Client: What surface does the binder cover on this bacterial copper chaperone?

Consultant: A loop near the target's N-terminus, a partly helical stretch just beyond it, and the C-terminal end.

Client: The target's sequence is: MKKTIFLLLMLLTAAVQADESKPWVDMINCPICNNVTAEEGLAENMTWEHQLTATGMVSSFTVKPEFMPHFKRAKAGMKEKIDLVMAGDKLDICGYCTSVTDLLKVGVKADNVITKGSDVMVLSSIDAEMIKKIHAHGQATIDFLK

The starting 73-residue minibinder is: GKRIDIKEMEEKLKASPDFNELSEEDKRELLEYVRKYAYDGSYQSIQKAAVRVVQDLGSKVFKVLEKVIKELQ

Backbone model:
Amino acid sequence: MKKTIFLLLMLLTAAVQADESKPWVDMINCPICNNVTAEEGLAENMTWEHQLTATGMVSSFTVKPEFMPHFKRAKAGMKEKIDLVMAGDKLDICGYCTSVTDLLKVGVKADNVITKGSDVMVLSSIDAEMIKKIHAHGQATIDFLK
Amino acid sequence: GKRIDIKEMEEKLKASPDFNELSEEDKRELLEYVRKYAYDGSYQSIQKAAVRVVQDLGSKVFKVLEKVIKELQ
């Protein structure tokens, strides 16, 4: 009796929390994402693309050469905030940043490849359940950006 | 979550000095993006609009929208 009522209340609270979900990407209030928009001209002079792979996903940022210094500053500011989250600070970050840091915390492999005009992040795992989580993250990002 | 009234957002945009300094094309396009992407006033839809505005219309137009969004939050 009390266990059944508790489970029903947990389901009700989950539904209420879904109505208050954070936006997936928040270029205004997320202290990680807003590093991009703090650099005047950067966002409109870069692209970011996401693709699922068999073992995870690829995210790439392509930046016009004259805006590479802006991108590097934004990355440094983002890294500073990501390091705080990974160390346990409870920053009020968007769904995308929450999702990617959660994946890193559970041991998803992240590789970065930096080229002359691109920054490519590869998320991967050999664990089928982790691959499903990476795919859910990537699909949510693709859907948001459509 | 709190929802923003899109008609209120449009009225605040039109009243903004920064909006009124935009080109006529930028004014028209910003309002079109708000109507298209932020139509239900949810935080998700508003941020979709913000991302599309900064990507397609640029930082100057984005800052006009950002200021109004912060006032309505």

Consultant: All structures and outcomes here come from computer prediction, and none is confirmed by experiment. Each mutant is compared with the parent, the best design so far.

Client: What does Q55Y/K70R do, in binder helices 4 and 5?

Consultant: The prediction is essentially unchanged, so the parent stays. Tyr55 reaches target Met27, Ala43 and Met46, and Arg70 adds hydrogen bonds to target Ile28 and Asn29. Binder Gln47 loses its hydrogen bonds, however, which may offset these additions.

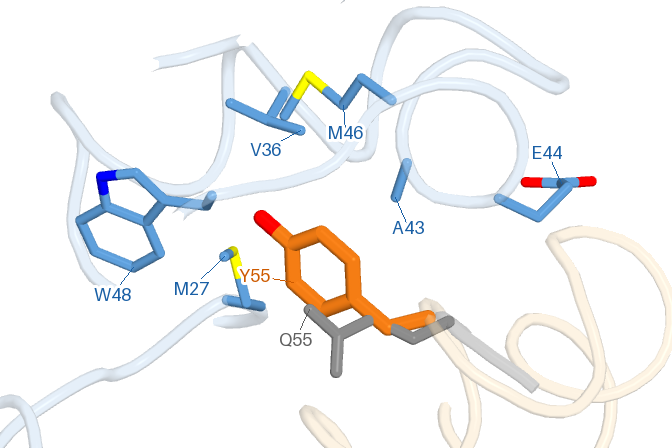
Q55Y (old side chain gray, new orange) with target residues in blue, including Met27, Ala43 and Met46. Each close-up shows one of several predicted models, with close polar atoms joined by dashes; the discussion ignores those that don't recur across predictions.

Client: And Q55N?

Consultant: That is a predicted loss. Asparagine, like the longer glutamine, only grazes target Ala43 and Glu44, so the contacts don't explain it.

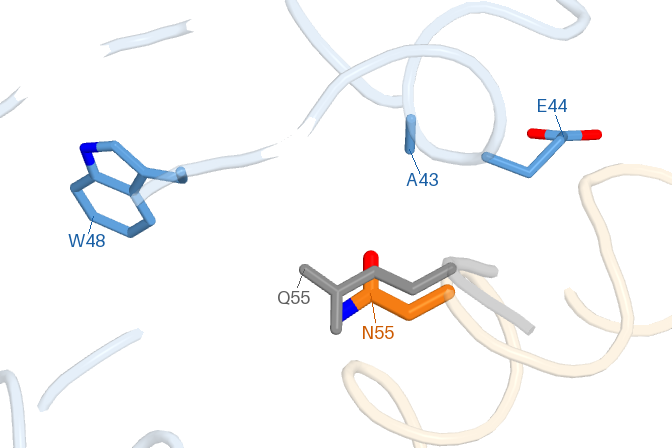
Q55N with target Ala43, Glu44 and Trp48.

Client: How about V51A, in helix 4?

Consultant: It is less likely to bind, by the model. Binder Val51 lightly touches target Val25, Met27, Phe144 and Leu145, while alanine reaches only Met27 and Phe144. The smaller side chain probably leaves this hydrophobic patch underfilled.

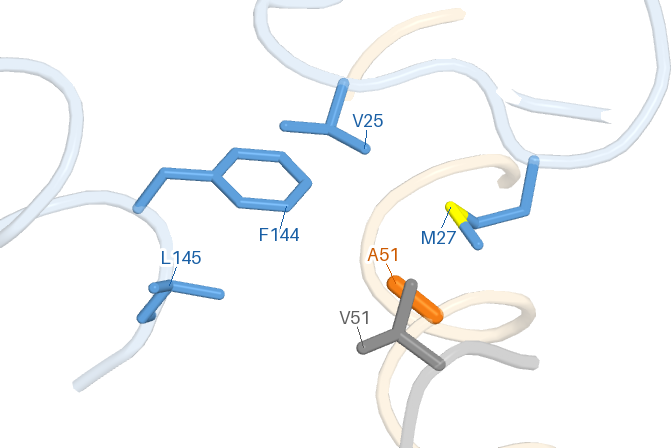
V51A with target Val25, Met27, Phe144 and Leu145.

Client: What about Q47M, one helical turn earlier?

Consultant: A predicted gain, and it becomes the parent. Methionine gives up glutamine's hydrogen bonds to target Asp26 and Met27 but still lies against Pro23, Asp26 and Ile28, and binder Val51 settles onto target Val25. A flexible nonpolar chain seems to suit this largely hydrophobic loop better than an amide, which is costly to strip of water.

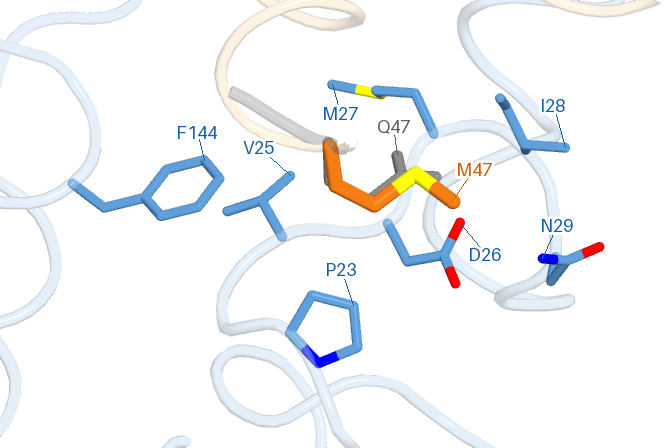
Q47M with target Pro23, Val25, Asp26, Met27 and Ile28.

Client: What happens with F62I, in helix 5?

Consultant: The predicted loss is large. Binder Phe62 rests on target Ile28 and Thr37, whereas isoleucine makes no lasting contact. Being hydrophobic is apparently not enough without the ring's reach.

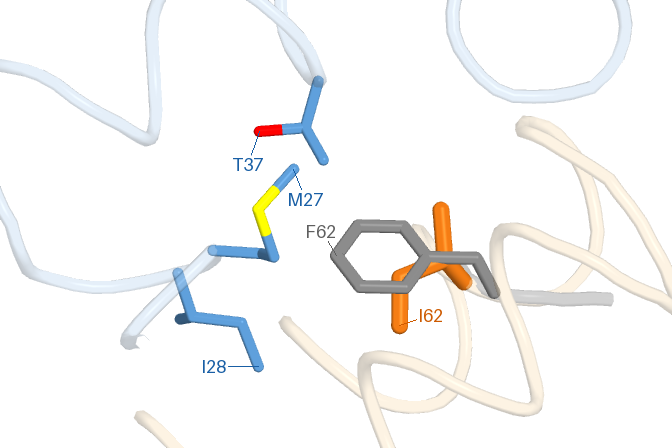
F62I with target Met27, Ile28 and Thr37.

Client: And Y43M/S59L, in helices 4 and 5?

Consultant: This mutant is more likely to bind, by the model, and both replacements join Q47M in the parent. Met43 only brushes target Pro23, where tyrosine sat firmly. Leu59 trades serine's side-chain hydrogen bonds to target Gly41 and Glu44 for contact with Glu40, keeping the backbone bond to Glu44. Leucine may cover the nonpolar stem of Glu40, but neither replacement can be credited separately.

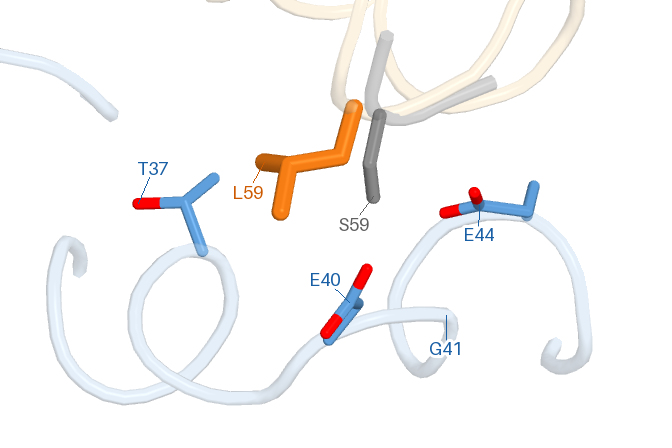
S59L with target Thr37, Glu40, Gly41 and Glu44.

Client: How does I69Y fare, in helix 5?

Consultant: It gives a predicted loss. Tyrosine meets target Ile28 as isoleucine does, but binder Gln73 loses its hydrogen bond to target Asn29. The larger ring may nudge the binder's end out of position.

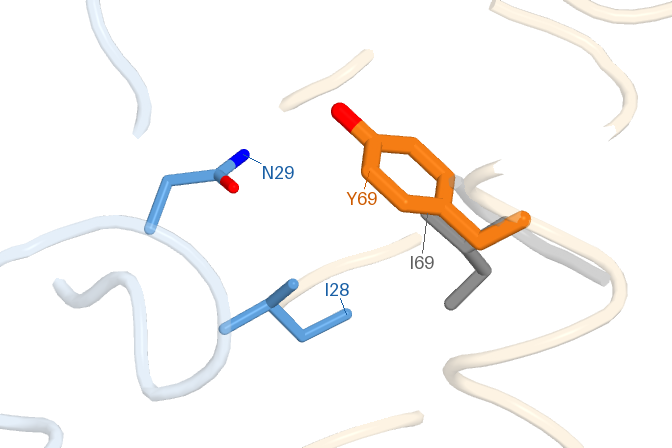
I69Y with target Ile28 and Asn29.

Client: What of Q44Y/G58H, in helix 4 and the following loop?

Consultant: It is far less likely to bind, by the model, which cannot place it reliably. In the parent, Gln44 hydrogen-bonds to the backbone of target Trp24 and leans on Phe144, while Gly58 skims target Glu44. Either new ring could crowd the interface.

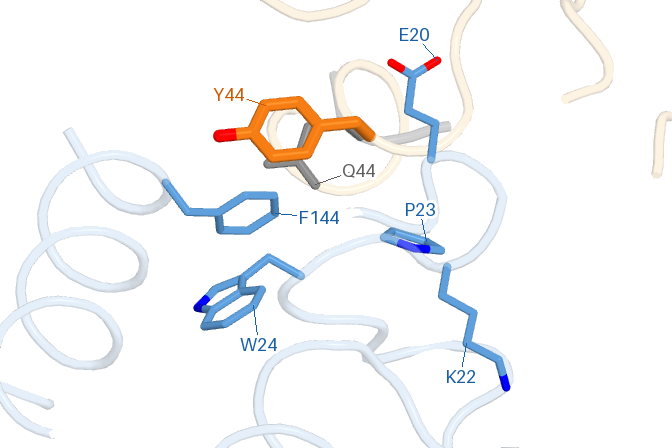
Q44Y with target Pro23, Trp24 and Phe144.

Client: And V51R/R52D, in helix 4?

Consultant: A large predicted loss, again without a dependable placement. The parent's Val51 touches target Val25, and its Arg52 hydrogen-bonds to the backbone of target Leu145 and Lys146. The pair puts a charge into a hydrophobic patch and removes a hydrogen-bond donor, and either could be responsible.

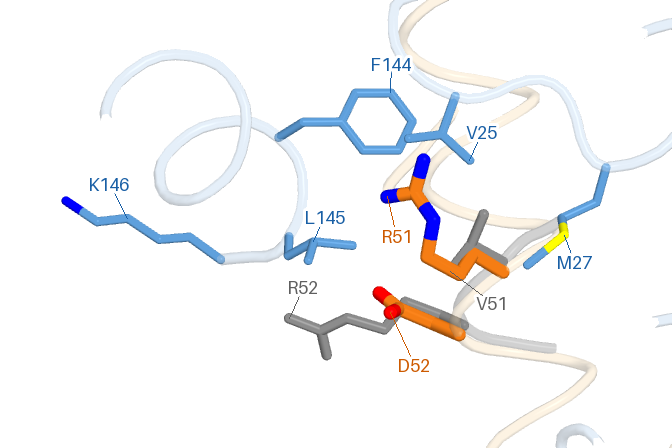
V51R/R52D laid onto the parent's pose, with target Val25, Leu145 and Lys146.

Client: What does Q44N/E66Q do?

Consultant: The model sees no real difference, so the parent stays. Asn44 keeps the bond to target Trp24 and the contact with Phe144, and also touches Pro23. In helix 5, Gln66 lies against target Ile28 as glutamate does, suggesting that the charge is dispensable.

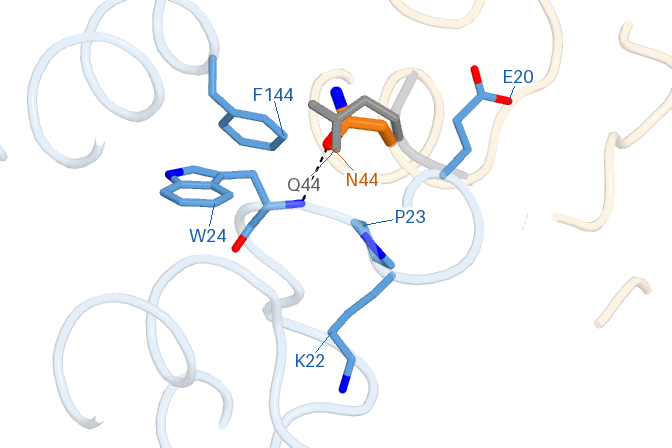
Q44N with target Pro23, Trp24 and Phe144.

Client: And E66L/I69F?

Consultant: The model makes it much less likely to bind. Both new residues still touch target Ile28, but binder Lys70 leaves it, and Gln73 loses its bond to target Asn29. That bond also disappears with I69Y, hinting that rings fit poorly at 69, though Leu66 may contribute.

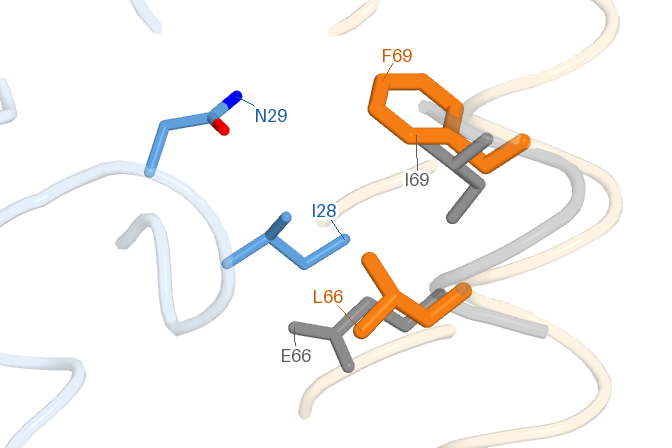
E66L/I69F with target Ile28 and Asn29.

Client: How about Q44V/L59R?

Consultant: This brings a large predicted loss. Val44 touches target Ser21 in place of Trp24 and Phe144. Arg59 keeps leucine's contacts and adds a hydrogen bond to the backbone of target Thr37. Suspicion falls on valine, although this pair cannot settle it.

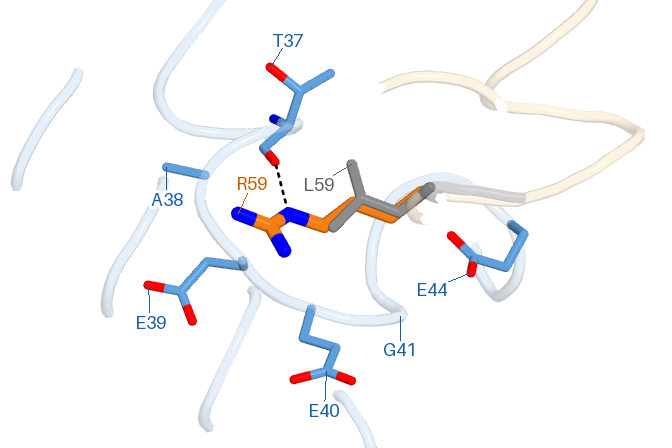
L59R with target Thr37, Glu40 and Glu44.

Client: And Q44I alone?

Consultant: It is far less likely to bind, by the model. Isoleucine still touches target Phe144, but its side chain cannot hydrogen-bond to Trp24. Since asparagine keeps that bond and is tolerated, the amide appears to matter, and isoleucine's branching may also suit the helix poorly.

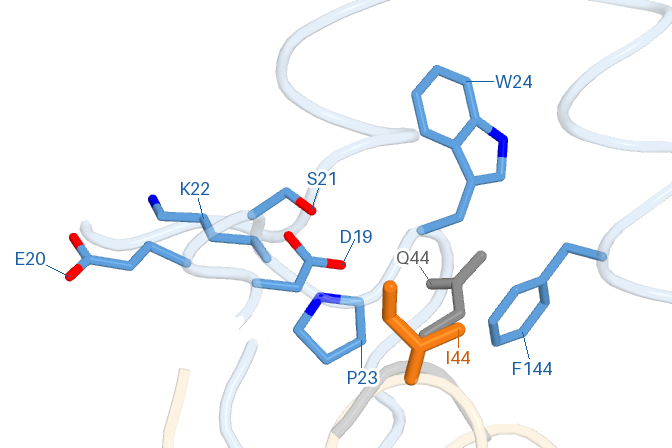
Q44I with target Pro23, Trp24 and Phe144.

Client: What about E66W?

Consultant: Another large predicted loss. Tryptophan retains glutamate's contact with target Ile28, and binder Lys70 even gains a bond to target Asn29, so the contacts offer no explanation. Taken with the Gln66 and Leu66 mutants, it may reflect a preference for a polar side chain.

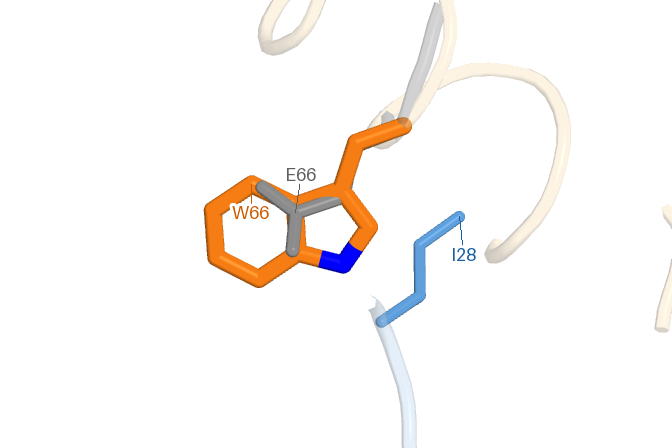
E66W with target Ile28.

Client: What does A50N/R52E give, in helix 4?

Consultant: The predicted loss is large, and the binder sits differently. Ala50 lightly touches target Ile28 in the parent, whereas Asn50 grazes target Thr55. Glu52 holds no lasting contact, and it cannot donate arginine's hydrogen bonds to the target's C-terminal backbone. Either replacement could drive the shift.

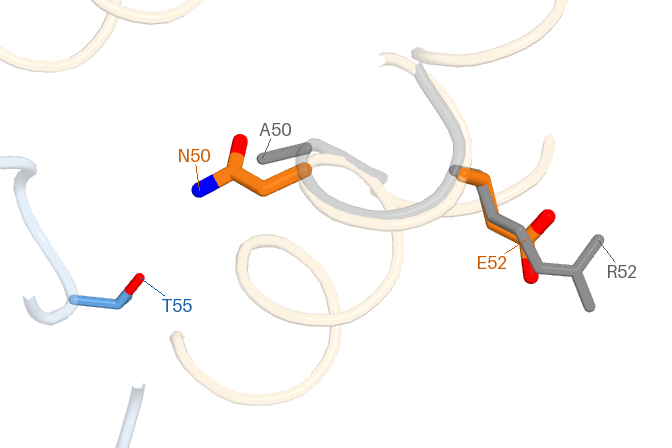
A50N/R52E with the parent laid onto the new pose, near target Thr55.

Client: And A50K?

Consultant: By the model it is much less likely to bind, and no trustworthy arrangement emerges. Alanine lies just within reach of target Ile28, so there is probably little room for a long, charged side chain.

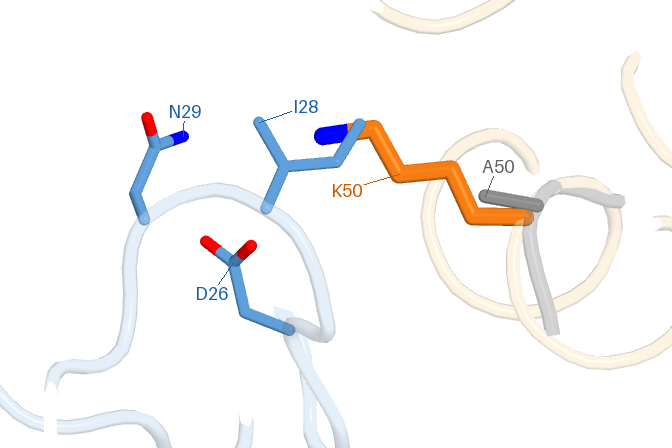
A50K laid onto the parent's pose, with target Asp26, Ile28 and Asn29.

Client: Which design comes out best overall?

Consultant: Y43M/Q47M/S59L, a large predicted gain over the start, with a confidently modelled interface. Its sequence is: GKRIDIKEMEEKLKASPDFNELSEEDKRELLEYVRKYAYDGSMQSIMKAAVRVVQDLGLKVFKVLEKVIKELQ

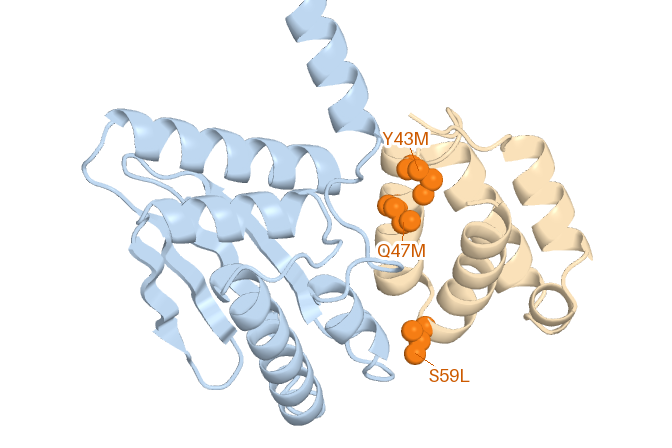
The final complex, with the target pale blue, the binder pale orange and the replaced side chains as orange spheres.

Client: So what does this target want from a binder?

Consultant: The predictions favor nonpolar cover for the target loop from Pro23 to Ile28: flexible methionine at binder position 47, valine at 51 and an aromatic ring at 62. Binder Ile69, Lys70 and a polar residue at 66 also surround target Ile28. Leu59, against target Glu40, is favored together with Met43.

They also favor an amide at binder 44 for the target's Trp24 backbone, and probably Arg52 for its C-terminal backbone and Gln73 for its Asn29, though neither of those is examined alone. They disfavor enlarging Ala50, shrinking Val51 or Phe62, asparagine at 55, branched hydrophobic residues at 44, and bulky rings at 66 or 69. Extra hydrogen bonds do not by themselves improve predicted binding.